Minibinder substitutions against a YceI family protein

A leucine on a loop, flanked by an asparagine and a valine, is the landmark of this site on a YceI family protein from Bacteroidota. The starting minibinder has 64 residues and faces the site with two helices. All structures and binding outcomes here are computed predictions, and none comes from an assay.

Target sequence: MNTLRVIFFSLMGIVLFHTTTYAQDKYICKTGHVYFISKTDIIDIDADNYNLASILNTKNGEVIFMIPMRGFKFKLPLAEEHFNENYIESEKYPQAKFKGKFINFDKIDFSKDGQQYVEVEGEMSIHGQTKKIKEAGIIEIRKGEIHAKSILKIALQDYGIKIPNLVINKVADIIDVKIDLKYEPFTK

Starting binder: MSKQEKKIIKMLKRLPELFKILQKAFKKAIKSGNKEDIETFKDDAKEYIFFAELVVQEIKKFIQ

Backbone model:
Amino acid sequence: MNTLRVIFFSLMGIVLFHTTTYAQDKYICKTGHVYFISKTDIIDIDADNYNLASILNTKNGEVIFMIPMRGFKFKLPLAEEHFNENYIESEKYPQAKFKGKFINFDKIDFSKDGQQYVEVEGEMSIHGQTKKIKEAGIIEIRKGEIHAKSILKIALQDYGIKIPNLVINKVADIIDVKIDLKYEPFTK
Amino acid sequence: MSKQEKKIIKMLKRLPELFKILQKAFKKAIKSGNKEDIETFKDDAKEYIFFAELVVQEIKKFIQ
């Protein structure tokens, strides 16, 4: 009886210690970088946003992110105003949102340092329209931190974003949106 | 020729071409009066105004 009780408490202590070390399953990014450029033969229009917020759950492979549309900063203030008022309608649709999962989750080892290929599938909401998307990316794991990079291909017409008949140059219907996220452990 | 001068030349060439497109959209909207043609004109006008403002900005920089 006493020997079994001592063994039981010792195993409970080991389990509690291991569960404490395994409690880190959520990672957060509050300042994720989003970049796109529209290159033309007359003028290049580019924008950066450093306000992407994201949560990554490494236990189940869920990822969510939110991009405040007014967080996009353009080198050309006129382009910024035009983007917000006439293209994306940022006052009416203040955020872009994504909710999805790693579809190759069983191939990802979040305890292993180095680069790993990832594929994410989920729902992207932009301009009040929601579209299922599937995109590839790379994660780099270094000493408990996760650095994720991807290029999202956004078809403007899928999100009800109108391209006028009068255009300065032909605008690509599909925009490459570069995503660069540095995740930290969410311990609080 | 400087990068700025080349840009202004391209803008000054493009601006009247865009004006013709805008003028055509306006005439169609007035003639038909329908909602779709009016919205087409409004969308084209917003893009034209944006480009015209950029042209003014570049000219202002150049003549400083």

Each variant is built on and compared with the baseline, the best design so far. Substitutions are always in the binder.

Q: Lys7 in the first helix grazes target Ile42, and Tyr48 in the second rests on target Leu166. Could you assess whether K7L with Y48F makes a better or worse predicted binder?

A: Neither; it stays comparable, and the baseline stands. Leu7 settles against Ile42 and Phe48 keeps the Leu166 contact, suggesting that the tyrosine hydroxyl adds little.

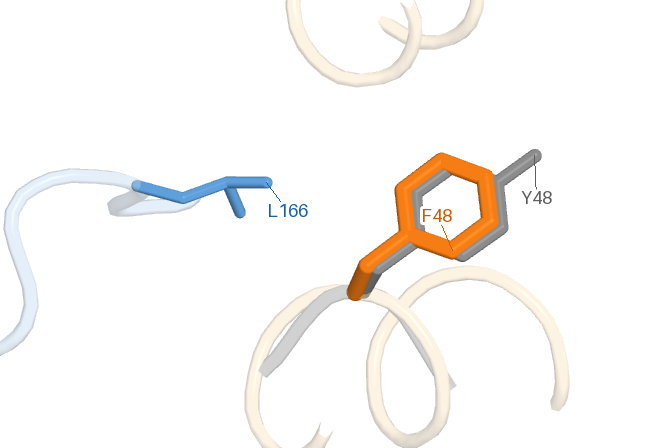
Y48F beside target Leu166, with the old side chain gray, the new one orange and target residues blue. Throughout, dashed lines are the polar contacts of just the one model drawn; the description keeps to bonds found in a majority of the models.

Q: Leu54 in the second helix lies against Leu78 of a target helix. If we make L54K, do we lose predicted affinity?

A: Yes, it falls sharply, and no reliable bound arrangement emerges. A charged lysine probably makes a poor partner for this nonpolar surface. Leu54 stays.

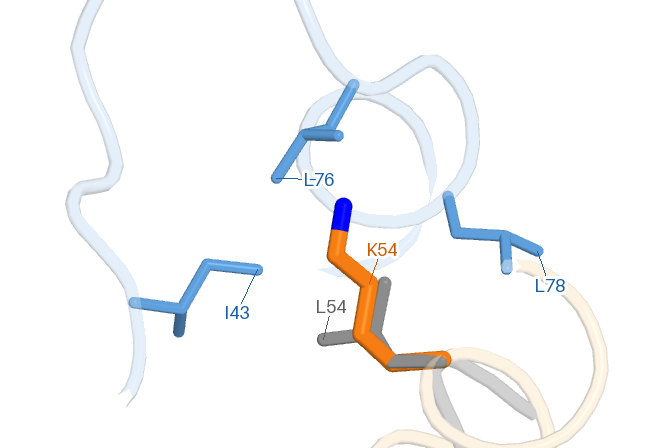
L54K, overlaid on the baseline pose, with target Ile43, Leu76 and Leu78.

Q: Lys10 in the first helix hydrogen-bonds to the backbone of target Asp41. Is the K10Y variant predicted to strengthen or weaken binding?

A: It is predicted to weaken it, so Lys10 stays. Tyr10 leans on target Ile42, but the hydrogen bond disappears and binder Arg14 loses touch with Ile42. The ring's contact apparently cannot repay those losses.

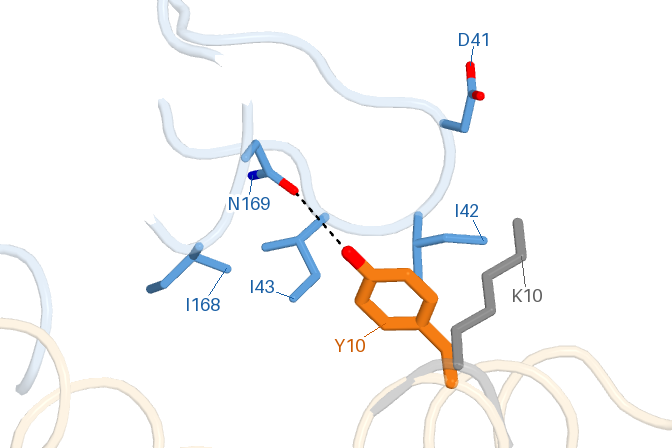
K10Y near target Asp41, Ile42 and Ile43.

Q: Phe50 in the second helix nestles among target Ile45, Leu78, Ala79, His82 and Ile168. What is the impact of F50M on predicted binding strength?

A: It decreases greatly, leaving the binder's placement uncertain, and Phe50 is retained. Methionine is hydrophobic too, but its flexible chain may fill this pocket less well than a flat, rigid ring.

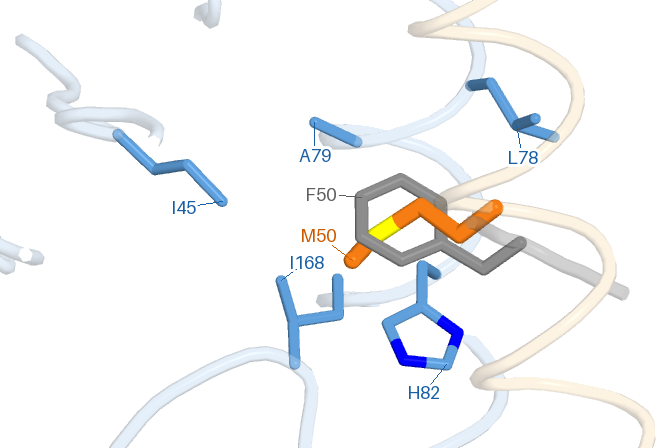
F50M among target Ile45, Leu78, Ala79, His82 and Ile168.

Q: Leu22 in the first helix only brushes target Leu166. Would you expect L22Y to give a better or worse binder?

A: A worse one is predicted, and the baseline stands. Tyr22 touches Leu166 just as lightly, so the contacts do not explain the decline.

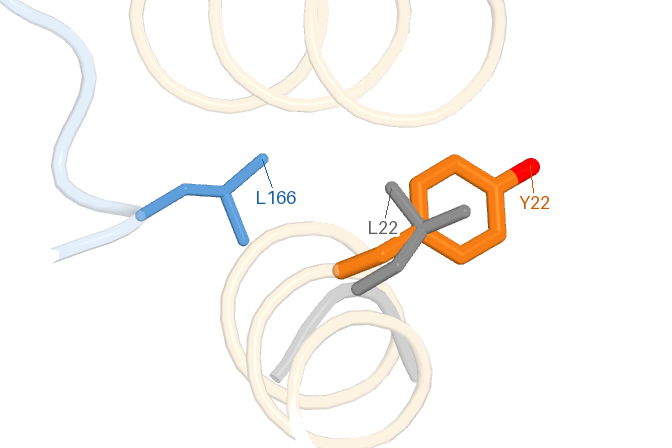
L22Y near target Leu166.

Q: Asp44 in the second helix sits against target Asn165 and Leu166 and hydrogen-bonds to their backbone. Does D44T cost us predicted affinity?

A: Yes, a great deal, and the complex cannot be modelled with confidence. A carboxylate accepts hydrogen bonds well from backbone NH groups, and threonine's lone hydroxyl probably cannot hold the loop the same way. Asp44 stays.

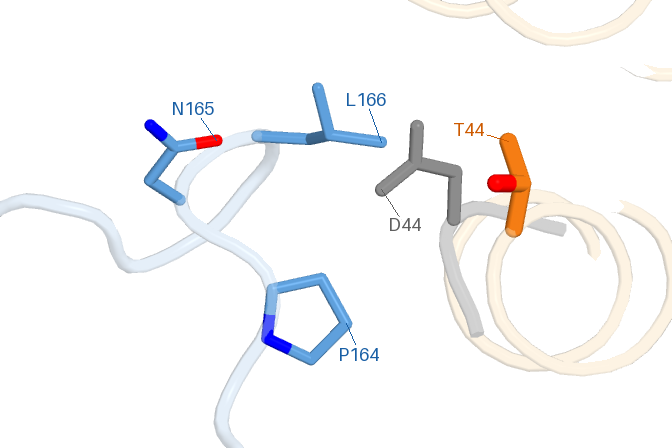
D44T beside target Pro164, Asn165 and Leu166.

Q: In the second helix, Asp43 skims target Lys162 and Pro164, while Phe51 contacts target Ile168. Are D43Q and F51V together predicted to strengthen or weaken binding?

A: They are predicted to weaken it severely, with no dependable pose, and neither is kept. Shrinking Phe51 may leave a hydrophobic gap, but the two effects cannot be separated.

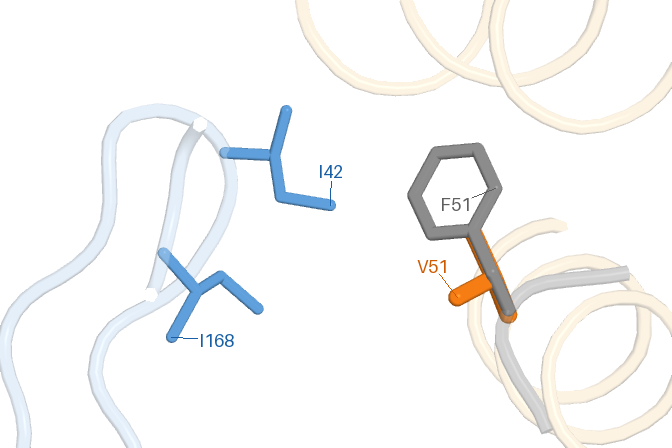
F51V with target Ile42 and Ile168.

Q: Leu18 in the first helix touches target Leu166. How does L18V affect predicted binding strength?

A: It decreases, so the baseline stands. Val18 still reaches Leu166, and binder Glu47 fits closer to target His82 and Tyr87. However, binder Asp44 loses its side-on contact with Asn165 and its hydrogen bond to the Leu166 backbone. The shorter, branched side chain may subtly change how the loop is seated.

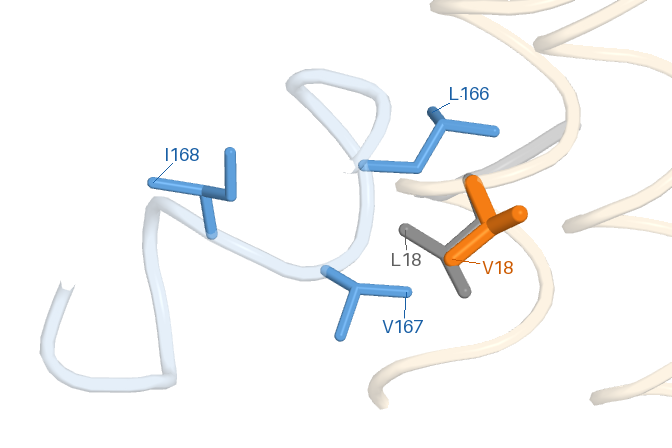
L18V near target Leu166, Val167 and Ile168.

Q: Leu18 is again the starting point, against target Leu166. Can you judge whether L18D makes a better or worse predicted binder?

A: A better one, and it becomes the baseline. Asp18 still touches Leu166. Binder Arg14 gives up hydrogen bonds to the backbone of target Val167 and Ile168 and now lies against target Lys170. Binder Asp43 gains contact with target Pro164 and Glu47 with His82, while Phe50 leaves Ile168. A negative charge may suit the neighborhood of Lys170, though no salt bridge to it appears.

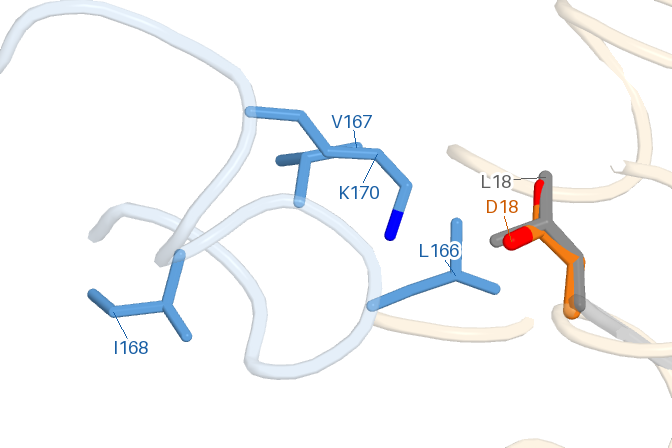
L18D with target Leu166, Val167, Ile168 and Lys170.

Q: Phe50 now sits among target Ile45, Leu78, Ala79 and His82. If we make F50N, does predicted affinity drop?

A: Yes, steeply, and no convincing complex forms. Small, polar asparagine probably leaves this largely nonpolar pocket underfilled. Phe50 stays.

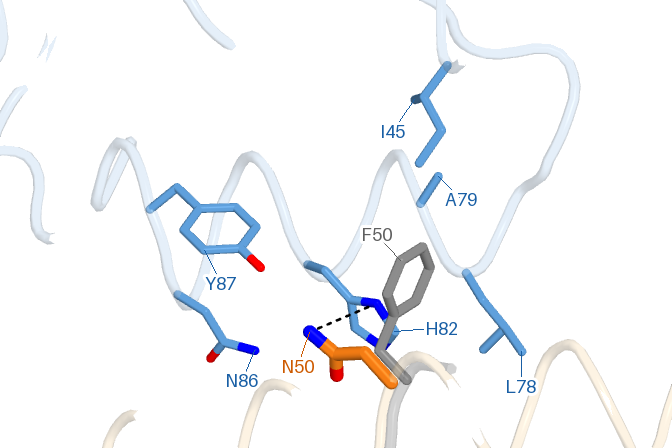
F50N among target Ile45, Leu78, Ala79 and His82.

Q: Asp18 touches target Leu166, and Phe51 now rests on target Ile42. Is the D18M and F51Y variant predicted to bind more strongly or more weakly?

A: More weakly, so neither is kept. Met18 keeps Leu166, Tyr51 adds target Val167, binder Arg14 forms a salt bridge with target Asp41, and binder Glu47 presses against target Tyr87. Yet binder Lys10 lets go of Asp41 and Ile42, and binder Asp43 leaves target Pro164. Those losses may outweigh the gains, and either substitution could be responsible.

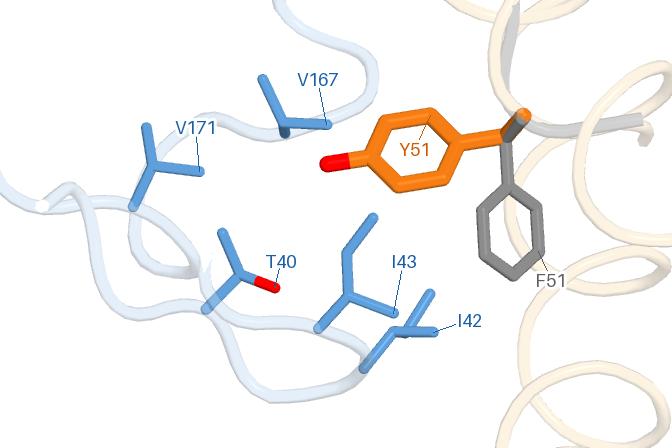
F51Y near target Ile42, Ile43 and Val167.

Q: Asp18 lies beside target Leu166, and Asp44 hydrogen-bonds to the backbone of target Asn165 and Leu166. What do D18Y and D44I together do to predicted binding strength?

A: It decreases greatly, with no trustworthy pose, and both aspartates stay. Isoleucine's side chain cannot form hydrogen bonds, so the result fits that of D44T, although Tyr18 may contribute.

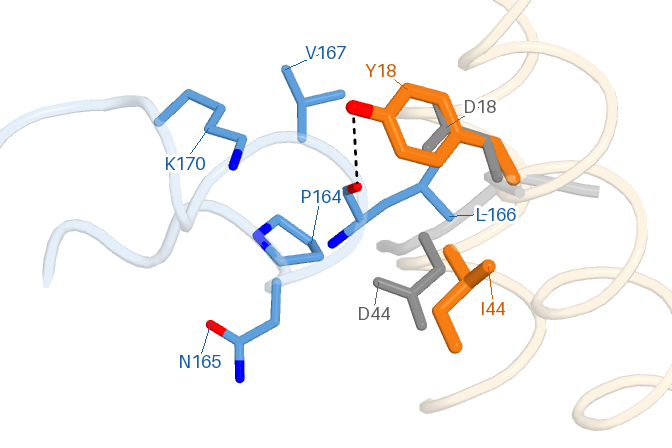
D44I and D18Y with target Pro164, Asn165, Leu166, Val167 and Lys170.

Q: Glu53 in the second helix lies along target Leu78. Could you assess whether E53R is predicted to make a better or worse binder?

A: A better binder, and E53R joins L18D in the baseline. Arg53 keeps the Leu78 contact and adds a salt bridge to target Glu81. Replacing a like charge with an opposite one is the likely benefit.

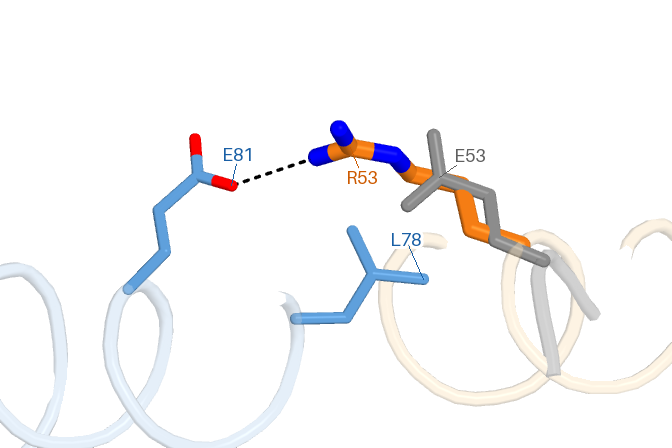
E53R with target Leu78 and Glu81.

Q: Binder Lys42 in the second helix has no lasting target contact, while Phe50 occupies the pocket at target Ile45, Leu78, Ala79 and His82. If we make K42R and F50W, do we lose predicted affinity?

A: Yes, it falls, and neither is kept. Arg42 also stays clear of the target. Trp50 retains the pocket contacts and adds a hydrogen bond to His82, so the contacts offer no clear cause. The larger ring may fit awkwardly, but it is not tested alone.

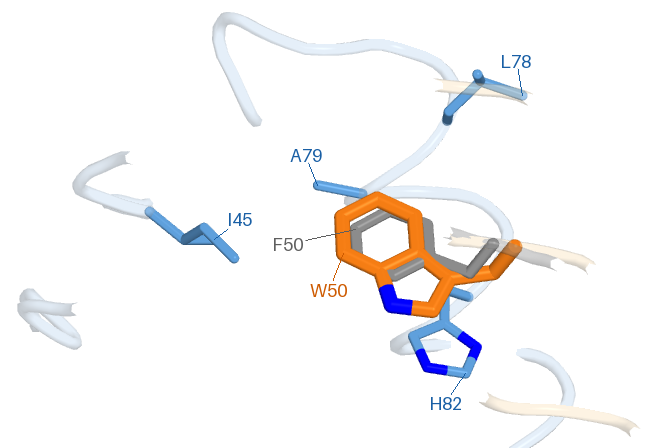
F50W among target Ile45, Leu78, Ala79 and His82.

Q: Glu39 in the second helix makes glancing contact with target Lys162. Is E39D predicted to strengthen or weaken binding?

A: Neither; predicted binding stays about the same, and Glu39 remains. The shorter Asp39 has no steady partner, suggesting that the original contact contributes little.

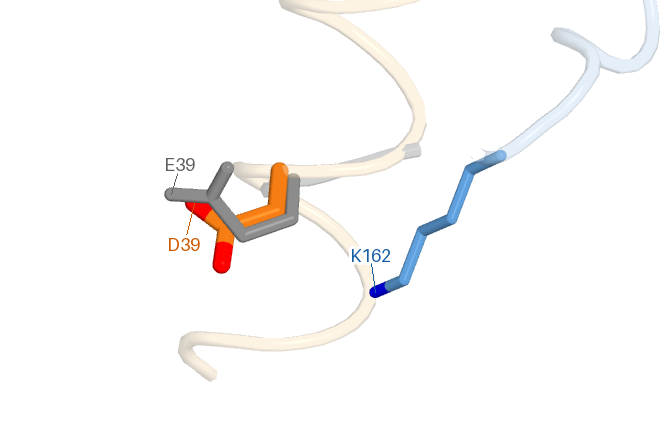
E39D near target Lys162.

Q: In the second helix, Lys35 makes no consistent target contact and Asp43 touches target Pro164. What is the impact of K35P with D43V on predicted binding strength?

A: It increases, and both enter the baseline. Pro35 remains away from the target, while Val43 lies against Pro164 and target Lys162. Binder Ile21 gains contact with target Asn165, and Glu39 with Lys162. Binder Asp44 trades its hydrogen bond to the Leu166 backbone for one to the Asn165 side chain. Valine may suit the proline ring and lysine's hydrocarbon stem, and Pro35 may stabilize the start of its helix, but neither can be credited alone.

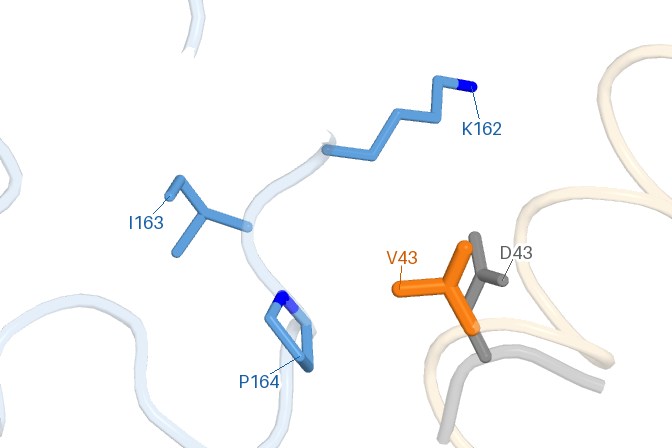
D43V with target Lys162, Ile163 and Pro164.

The best design overall carries L18D, K35P, D43V and E53R. It is predicted to bind far better than the starting binder, with a confidently modelled interface.

Final binder: MSKQEKKIIKMLKRLPEDFKILQKAFKKAIKSGNPEDIETFKVDAKEYIFFARLVVQEIKKFIQ

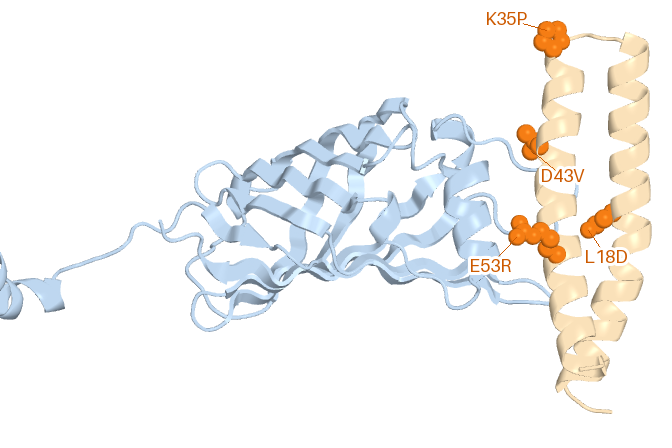
The final complex, with the target pale blue, the binder pale orange and side chains that differ from the start as orange spheres.

On the target's helical patch, the predictions favor phenylalanine at binder position 50, among Ile45, Leu78, Ala79 and His82, with a nonpolar leucine at 54 against Leu78 and a positive arginine at 53 facing Glu81. Binder Glu47 hydrogen-bonds to target His82 and Tyr87, though it is never varied.

Along the target's Leu166 loop, they favor aspartate at 44 for backbone hydrogen bonding, aspartate at 18, and valine at 43 when accompanied by Pro35. At target Asp41 and Ile42, they favor keeping binder Lys10 and, less certainly, Phe51. Positions 7, 39 and 48 tolerate the substitutions tried.

The predictions argue most strongly against lysine at 54, a nonaromatic residue at 50 and loss of the carboxylate at 44. They also disfavor tyrosine at 10 or 22 and valine at 18, and they show that an added contact need not improve predicted binding.